Q: What is the starting design, and how does it sit on its target?

A: It is an antibody Fv, a heavy-chain and a light-chain variable domain, aimed at an SRPBCC family protein from Amycolatopsis. Structures and binding outcomes alike are computer predictions here; nothing has been measured.

Target sequence: MTVDVRTEIVIGLPRDQVAGYTIDPTHAPGWYANIESVEWETPAPLAVGSRVAFVARFLGRRLAYTYEIADLVPGERLVMRTAQGPFPMETTYTFADHGPTATRVTLRNRGEPKGFAAVSGPLLAAAMRRANTKDLATLKALLERNRPA

Starting design, heavy-chain then light-chain: VH: DVQLQESGPSLVKPSQTLSLTCSVTGDSISGKRWSWIRKFPGNRLEYMGYVSSDGYTYYNPSLKSRISITRDTSKNQYYLDLNSVTTEDTATYYCANGQMRYWGQGTLVTVSA VL: DIVLTQSPATLSVTPGNSVSLSCRASQSIFNALHWYQQKSHESPRLLIKFIDIRISGIPSRFSGSGSGTDFTLSINSVETEDFGMYFCQQQLGPLYTFGGGTKLEIK

Residues are numbered sequentially along each chain. In the model, the heavy-chain covers a target strand and the loop after it: Arg33 lies against target Trp40, Ser52 and Tyr56 rest on target Pro43, and Gln99 hydrogen-bonds to the backbone of target Val38. The light-chain covers target helices. Its Phe30 sits against target Tyr21 and Leu143, Asn31 hydrogen-bonds to Tyr21 and the backbone of Gly30, Phe50 covers His27, Pro29 and Gly30, and Gln91 hydrogen-bonds to Thr26. Framework Lys49 reaches the backbone of target Glu36, and framework Ser67 touches target Arg145.

Q: Heavy-chain Gly31, in CDR-H1, only grazes target Trp40 and Glu41. Estimate whether asparagine in place of Gly31 improves, impairs or maintains binding.

A: Likely maintains, so the working design stays as it is. Asn31 still only brushes Glu41. The added polar side chain probably finds no partner of its own.

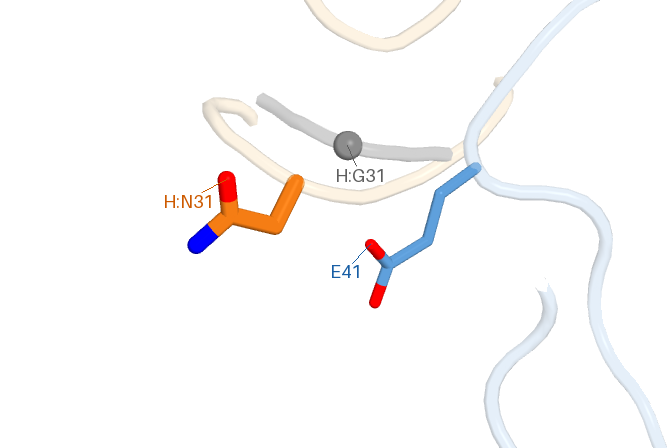
Asparagine in place of heavy-chain Gly31, with the old side chain gray, the new one orange and target Glu41 blue. Each close-up shows one of several predicted models, with close polar atoms joined by dashes; some don't hold up in repeat predictions, and the text doesn't count them.

Q: Light-chain Ala32, in CDR-L1, has no steady contact with the target. How would you describe the impact of leucine in place of Ala32 on binding?

A: Positive, most likely, and the mutation joins the working design. Leu32 now rests against target Tyr21 and His27. The likely reason is size: leucine offers a greasy surface where alanine was too short to reach.

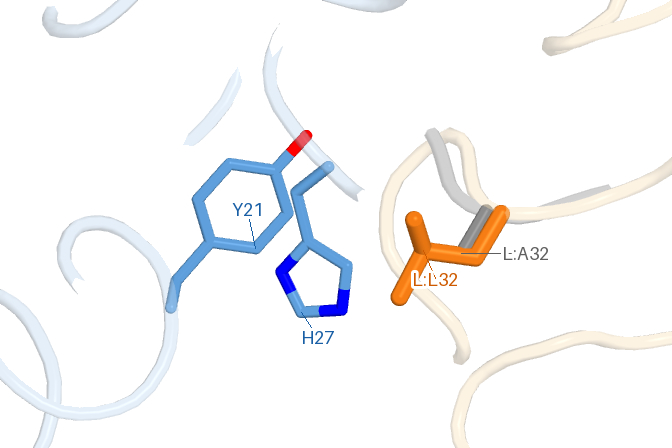
Leucine in place of light-chain Ala32, with target Tyr21 and His27.

Q: Light-chain Phe30, also in CDR-L1, lies against target Tyr21, Leu143 and Asn146. If alanine took the place of Phe30, would binding to the target suffer?

A: Yes, binding is predicted to suffer badly, and Phe30 stays. The model gives no trustworthy placement for Ala30, so its contacts can't be read. Losing a large aromatic side chain from this patch is the probable cause.

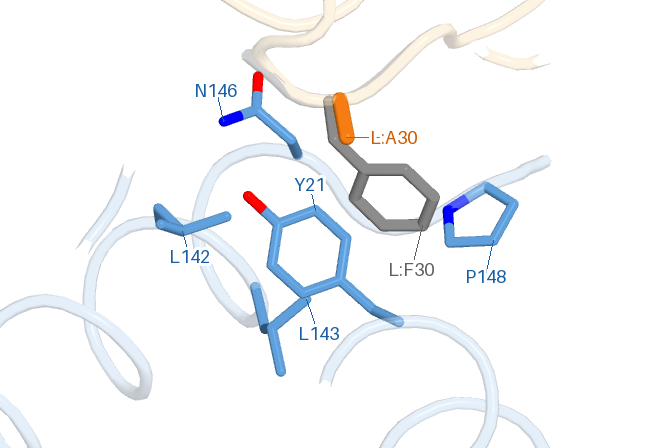
Alanine in place of light-chain Phe30, laid onto the earlier design's pose, with target Tyr21, Leu142, Leu143, Asn146 and Pro148.

Q: Light-chain Lys49 is a framework residue whose side chain hydrogen-bonds to the backbone of target Glu36. I need a binder at least as good as the working design. Does the variant with serine in place of Lys49 clear that bar?

A: No, it is predicted to fall short, and Lys49 is kept. Ser49 can't be placed reliably. Serine is much shorter and carries no charge, so it probably can't make the reach that lysine makes.

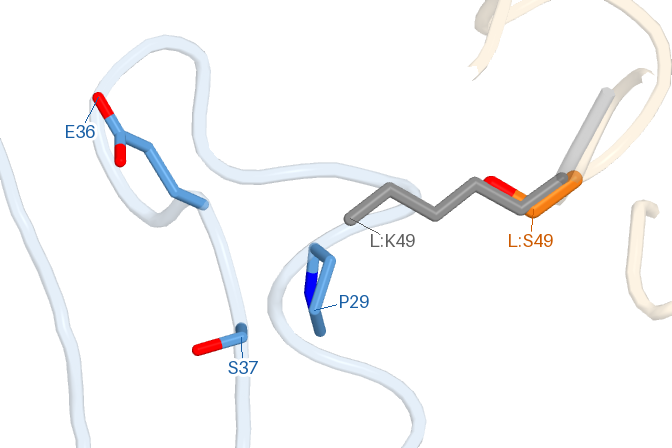
Serine in place of light-chain Lys49, with target Pro29, Glu36 and Ser37.

Q: Light-chain Phe30 still covers target Tyr21, Leu143 and Asn146. I'm deciding whether to order the variant with methionine in place of Phe30. Does it bind the target better or worse than the working design?

A: Worse; the predicted drop is large, and the mutation is not kept. Met30 has no dependable modelled position. Methionine is greasy and fairly long but not aromatic, which suggests that greasiness alone does not replace the ring.

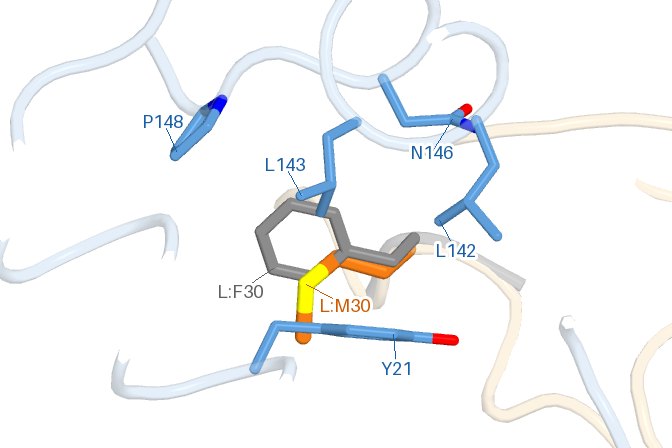
Methionine in place of light-chain Phe30, laid onto the earlier design's pose, with target Tyr21, Leu142, Leu143, Asn146 and Pro148.

Q: Heavy-chain Gly31 now skims target Trp40, Glu41 and Thr42. Is serine in place of Gly31 likely to make the binder stickier toward the target?

A: Yes, likely stickier, and Ser31 enters the working design. Ser31 itself merely skims Glu41. The gains lie nearby: the backbones of heavy-chain Arg33 and Ser53 now hydrogen-bond to the backbones of target Trp40 and Glu41, and heavy-chain Asn97 hydrogen-bonds to target Glu39. Serine may help this loop settle, but the contacts don't explain why asparagine, tried before Leu32 was in place, gave no such benefit.

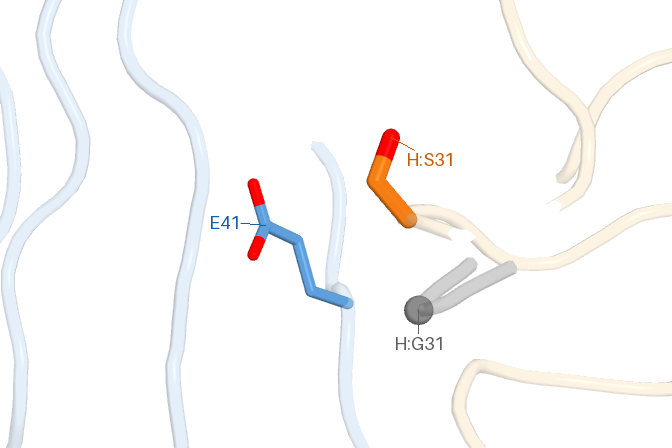
Serine in place of heavy-chain Gly31, with target Glu41.

Q: Heavy-chain Tyr56, in CDR-H2, rests on target Pro43. Estimate whether tryptophan in place of Tyr56 improves, impairs or maintains binding.

A: Likely impairs, and by a large margin, so Tyr56 remains. Trp56 still rests on Pro43, and heavy-chain Lys32 even gains contact with target Glu39. The listed contacts therefore don't explain the loss; tryptophan's extra bulk may simply fit poorly.

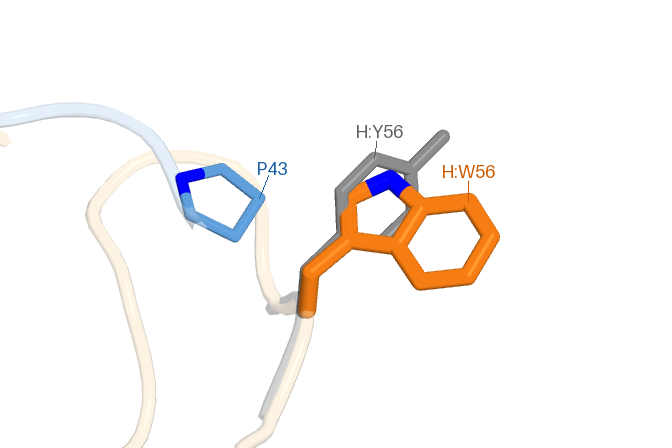
Tryptophan in place of heavy-chain Tyr56, with target Pro43.

Q: Light-chain Asn31 hydrogen-bonds through its side chain to target Tyr21 and to the backbone of target Gly30, and touches Leu142. How would you describe the impact of tyrosine in place of Asn31 on binding?

A: Negative, most likely, and strongly so; Asn31 is retained. The model can't settle on a position for Tyr31. A bulky ring probably can't take over the place of a small polar side chain that serves two partners.

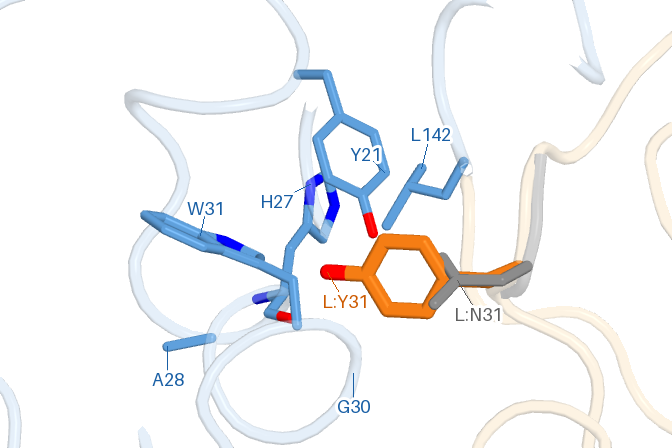
Tyrosine in place of light-chain Asn31, laid onto the earlier design's pose, with target Tyr21, His27, Ala28, Gly30, Trp31 and Leu142.

Q: Heavy-chain Gln99, in CDR-H3, lies against target Glu39 and hydrogen-bonds to it through its backbone, while light-chain Ser28 only grazes target Asn146. If asparagine replaced Gln99 and glycine replaced Ser28 together, would binding to the target suffer?

A: No, binding is predicted to improve, and both mutations are carried forward. Asn99 still lies against Glu39, and Gly28 has no steady contact. Heavy-chain Asn97 loses its hydrogen bond to Glu39, but heavy-chain Lys32 now forms a salt bridge with that residue. That pairing of opposite charges may account for the gain, though the two mutations can't be credited separately.

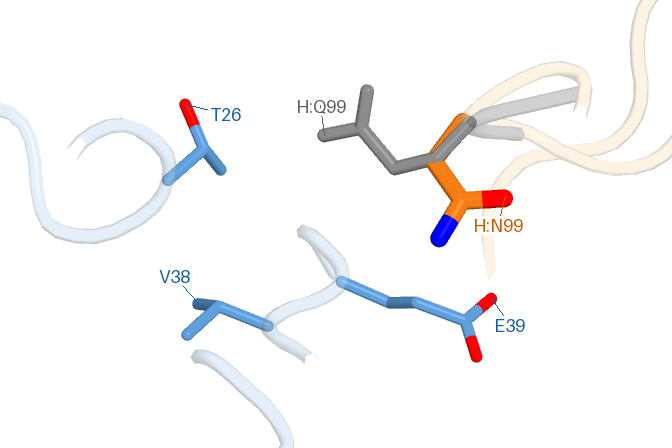
Asparagine in place of heavy-chain Gln99, with target Thr26, Val38 and Glu39.

Q: Heavy-chain Ser52, in CDR-H2, rests on target Pro43, and light-chain Ile53, in CDR-L2, brushes target Pro29 and Gly30. I need a binder at least as good as the working design. Does the variant with aspartate in place of Ser52 and lysine in place of Ile53 clear that bar?

A: No, the prediction has it falling short, and neither mutation is kept. Asp52 still touches Pro43, and Lys53 sits more firmly on Pro29 and Gly30. A negative charge close to target Glu41 is a plausible cause, but this pair alone can't show which mutation is responsible.

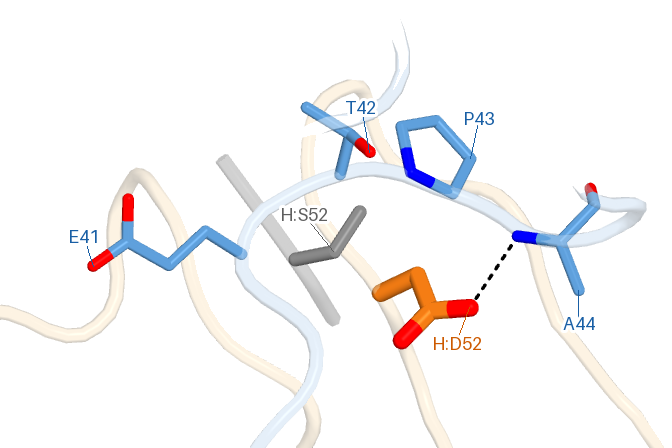
Aspartate in place of heavy-chain Ser52, with target Glu41, Thr42, Pro43 and Ala44.

Q: Light-chain Phe30 covers target Tyr21, Leu143 and Asn146, and light-chain Ile53 brushes Pro29 and Gly30. I'm deciding whether to order the variant with tyrosine in place of Phe30 and lysine in place of Ile53. Does it bind the target better or worse than the working design?

A: Neither; it is predicted to be about the same, and the working design is unchanged. Tyr30 keeps the contacts with Tyr21 and Leu143, while Lys53 settles on Pro29 and Gly30. Tyrosine retains an aromatic ring, which probably preserves much of what phenylalanine does, though one mutation could be masking the other.

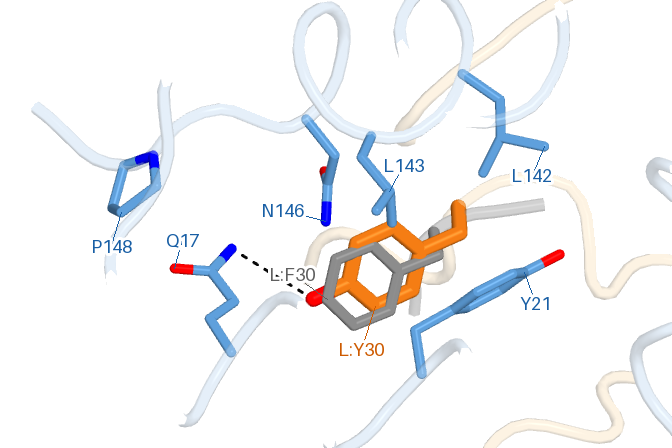
Tyrosine in place of light-chain Phe30, with target Gln17, Tyr21, Leu142, Leu143, Asn146 and Pro148.

Q: Heavy-chain Ser52 rests on target Pro43. Is histidine in place of Ser52 likely to make the binder stickier toward the target?

A: No, likely unchanged, so Ser52 stays. His52 touches Glu41, Thr42 and Pro43 and hydrogen-bonds to the backbones of Glu41 and Thr42, and heavy-chain Asn99 gains a hydrogen bond to Glu39. In exchange, heavy-chain Arg33 loses its hydrogen bond to the backbone of Thr42, and heavy-chain Ser53 loses its hydrogen bonds to the backbone of Glu41. Gains and losses probably cancel.

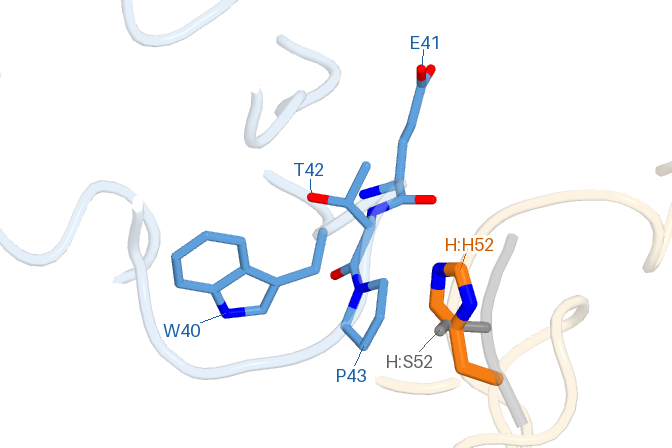
Histidine in place of heavy-chain Ser52, with target Trp40, Glu41, Thr42 and Pro43.

Q: Heavy-chain Ser52 rests on target Pro43, and light-chain Gly93, in CDR-L3, has no steady contact. Estimate whether aspartate in place of Ser52, together with asparagine in place of Gly93, improves, impairs or maintains binding.

A: Likely impairs, by a wide margin; neither mutation is kept. Asp52 touches Pro43 and gains a hydrogen bond to the backbone of Ala44, while Asn93 finds no steady contact. Hydrogen bonds to the target from heavy-chain Arg33 and Ser53 and light-chain Gln91 disappear. Negative charge near Glu41 may again contribute, but the pair leaves each mutation's share open.

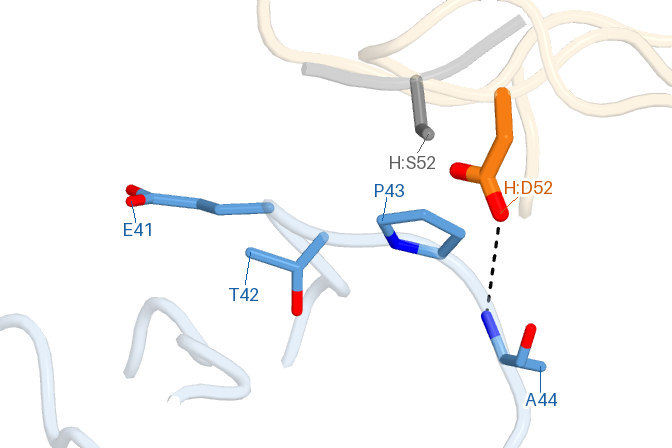
Aspartate in place of heavy-chain Ser52, from the variant that also carries asparagine in place of light-chain Gly93, with target Glu41, Thr42, Pro43 and Ala44.

Q: Heavy-chain Ser52 rests on target Pro43. How would you describe the impact of aspartate in place of Ser52, made alone, on binding?

A: Negative, most likely, and the predicted loss is large, so Ser52 is kept. Asp52 still touches Pro43, but heavy-chain Lys32 no longer lies against Glu39. With no partner mutation involved, aspartate itself looks unfavorable, plausibly because its charge sits near the target's acidic Glu39 and Glu41.

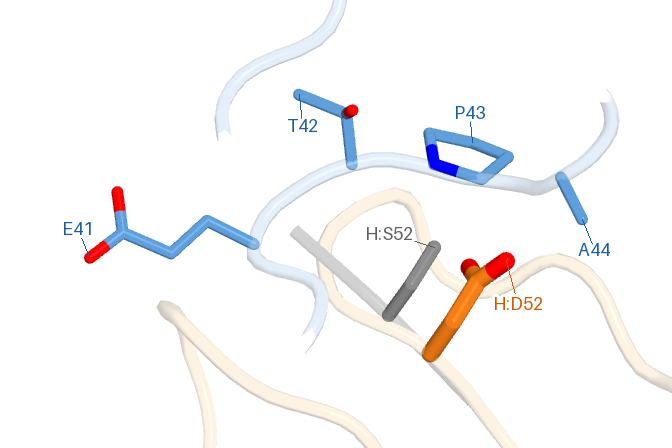
Aspartate in place of heavy-chain Ser52 as a single mutation, with target Glu41, Thr42, Pro43 and Ala44.

Q: Which design ends up best?

A: The one carrying heavy-chain Ser31 and Asn99 with light-chain Gly28 and Leu32. It is predicted to bind far better than the starting design, with moderate confidence in its modelled interface.

Final design, heavy-chain then light-chain: VH: DVQLQESGPSLVKPSQTLSLTCSVTGDSISSKRWSWIRKFPGNRLEYMGYVSSDGYTYYNPSLKSRISITRDTSKNQYYLDLNSVTTEDTATYYCANGNMRYWGQGTLVTVSA VL: DIVLTQSPATLSVTPGNSVSLSCRASQGIFNLLHWYQQKSHESPRLLIKFIDIRISGIPSRFSGSGSGTDFTLSINSVETEDFGMYFCQQQLGPLYTFGGGTKLEIK

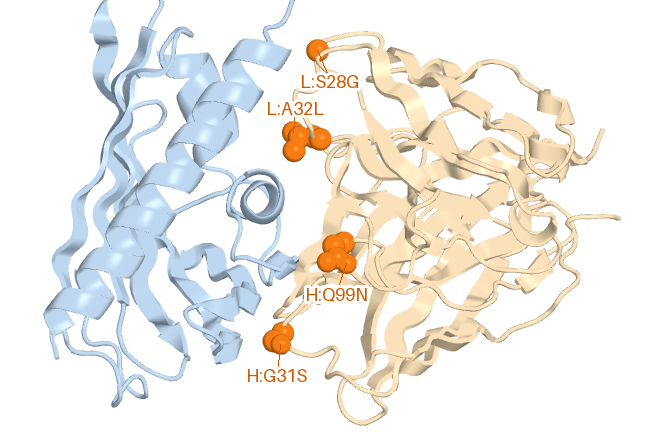
The whole final complex, target pale blue and binder pale orange, with the side chains that differ from the start as orange spheres.

Q: What does this target want from a binder?

A: On the light-chain, the predictions favor an aromatic side chain at position 30, against target Tyr21 and Leu143. Phenylalanine is the safe choice; tyrosine looks tolerable, though it was only tried alongside another mutation, and alanine and methionine are best avoided. They also favor a small polar asparagine at 31 rather than tyrosine, a greasy leucine at 32 rather than alanine, and a long, charged lysine at 49 rather than serine.

On the heavy-chain, they favor serine at 31, tyrosine rather than tryptophan at 56, and an uncharged serine at 52, where histidine is predicted to do about as well and aspartate does poorly in every combination tried. Lys32 appears well matched to the target's acidic Glu39. Asparagine at 99 comes with a predicted gain, but it arrived together with light-chain Gly28, so its own share remains unknown. Above all, the predictions favor keeping added negative charge away from Glu39 and Glu41, and they give no reason to assume that a bigger side chain, or one more contact, will raise predicted affinity.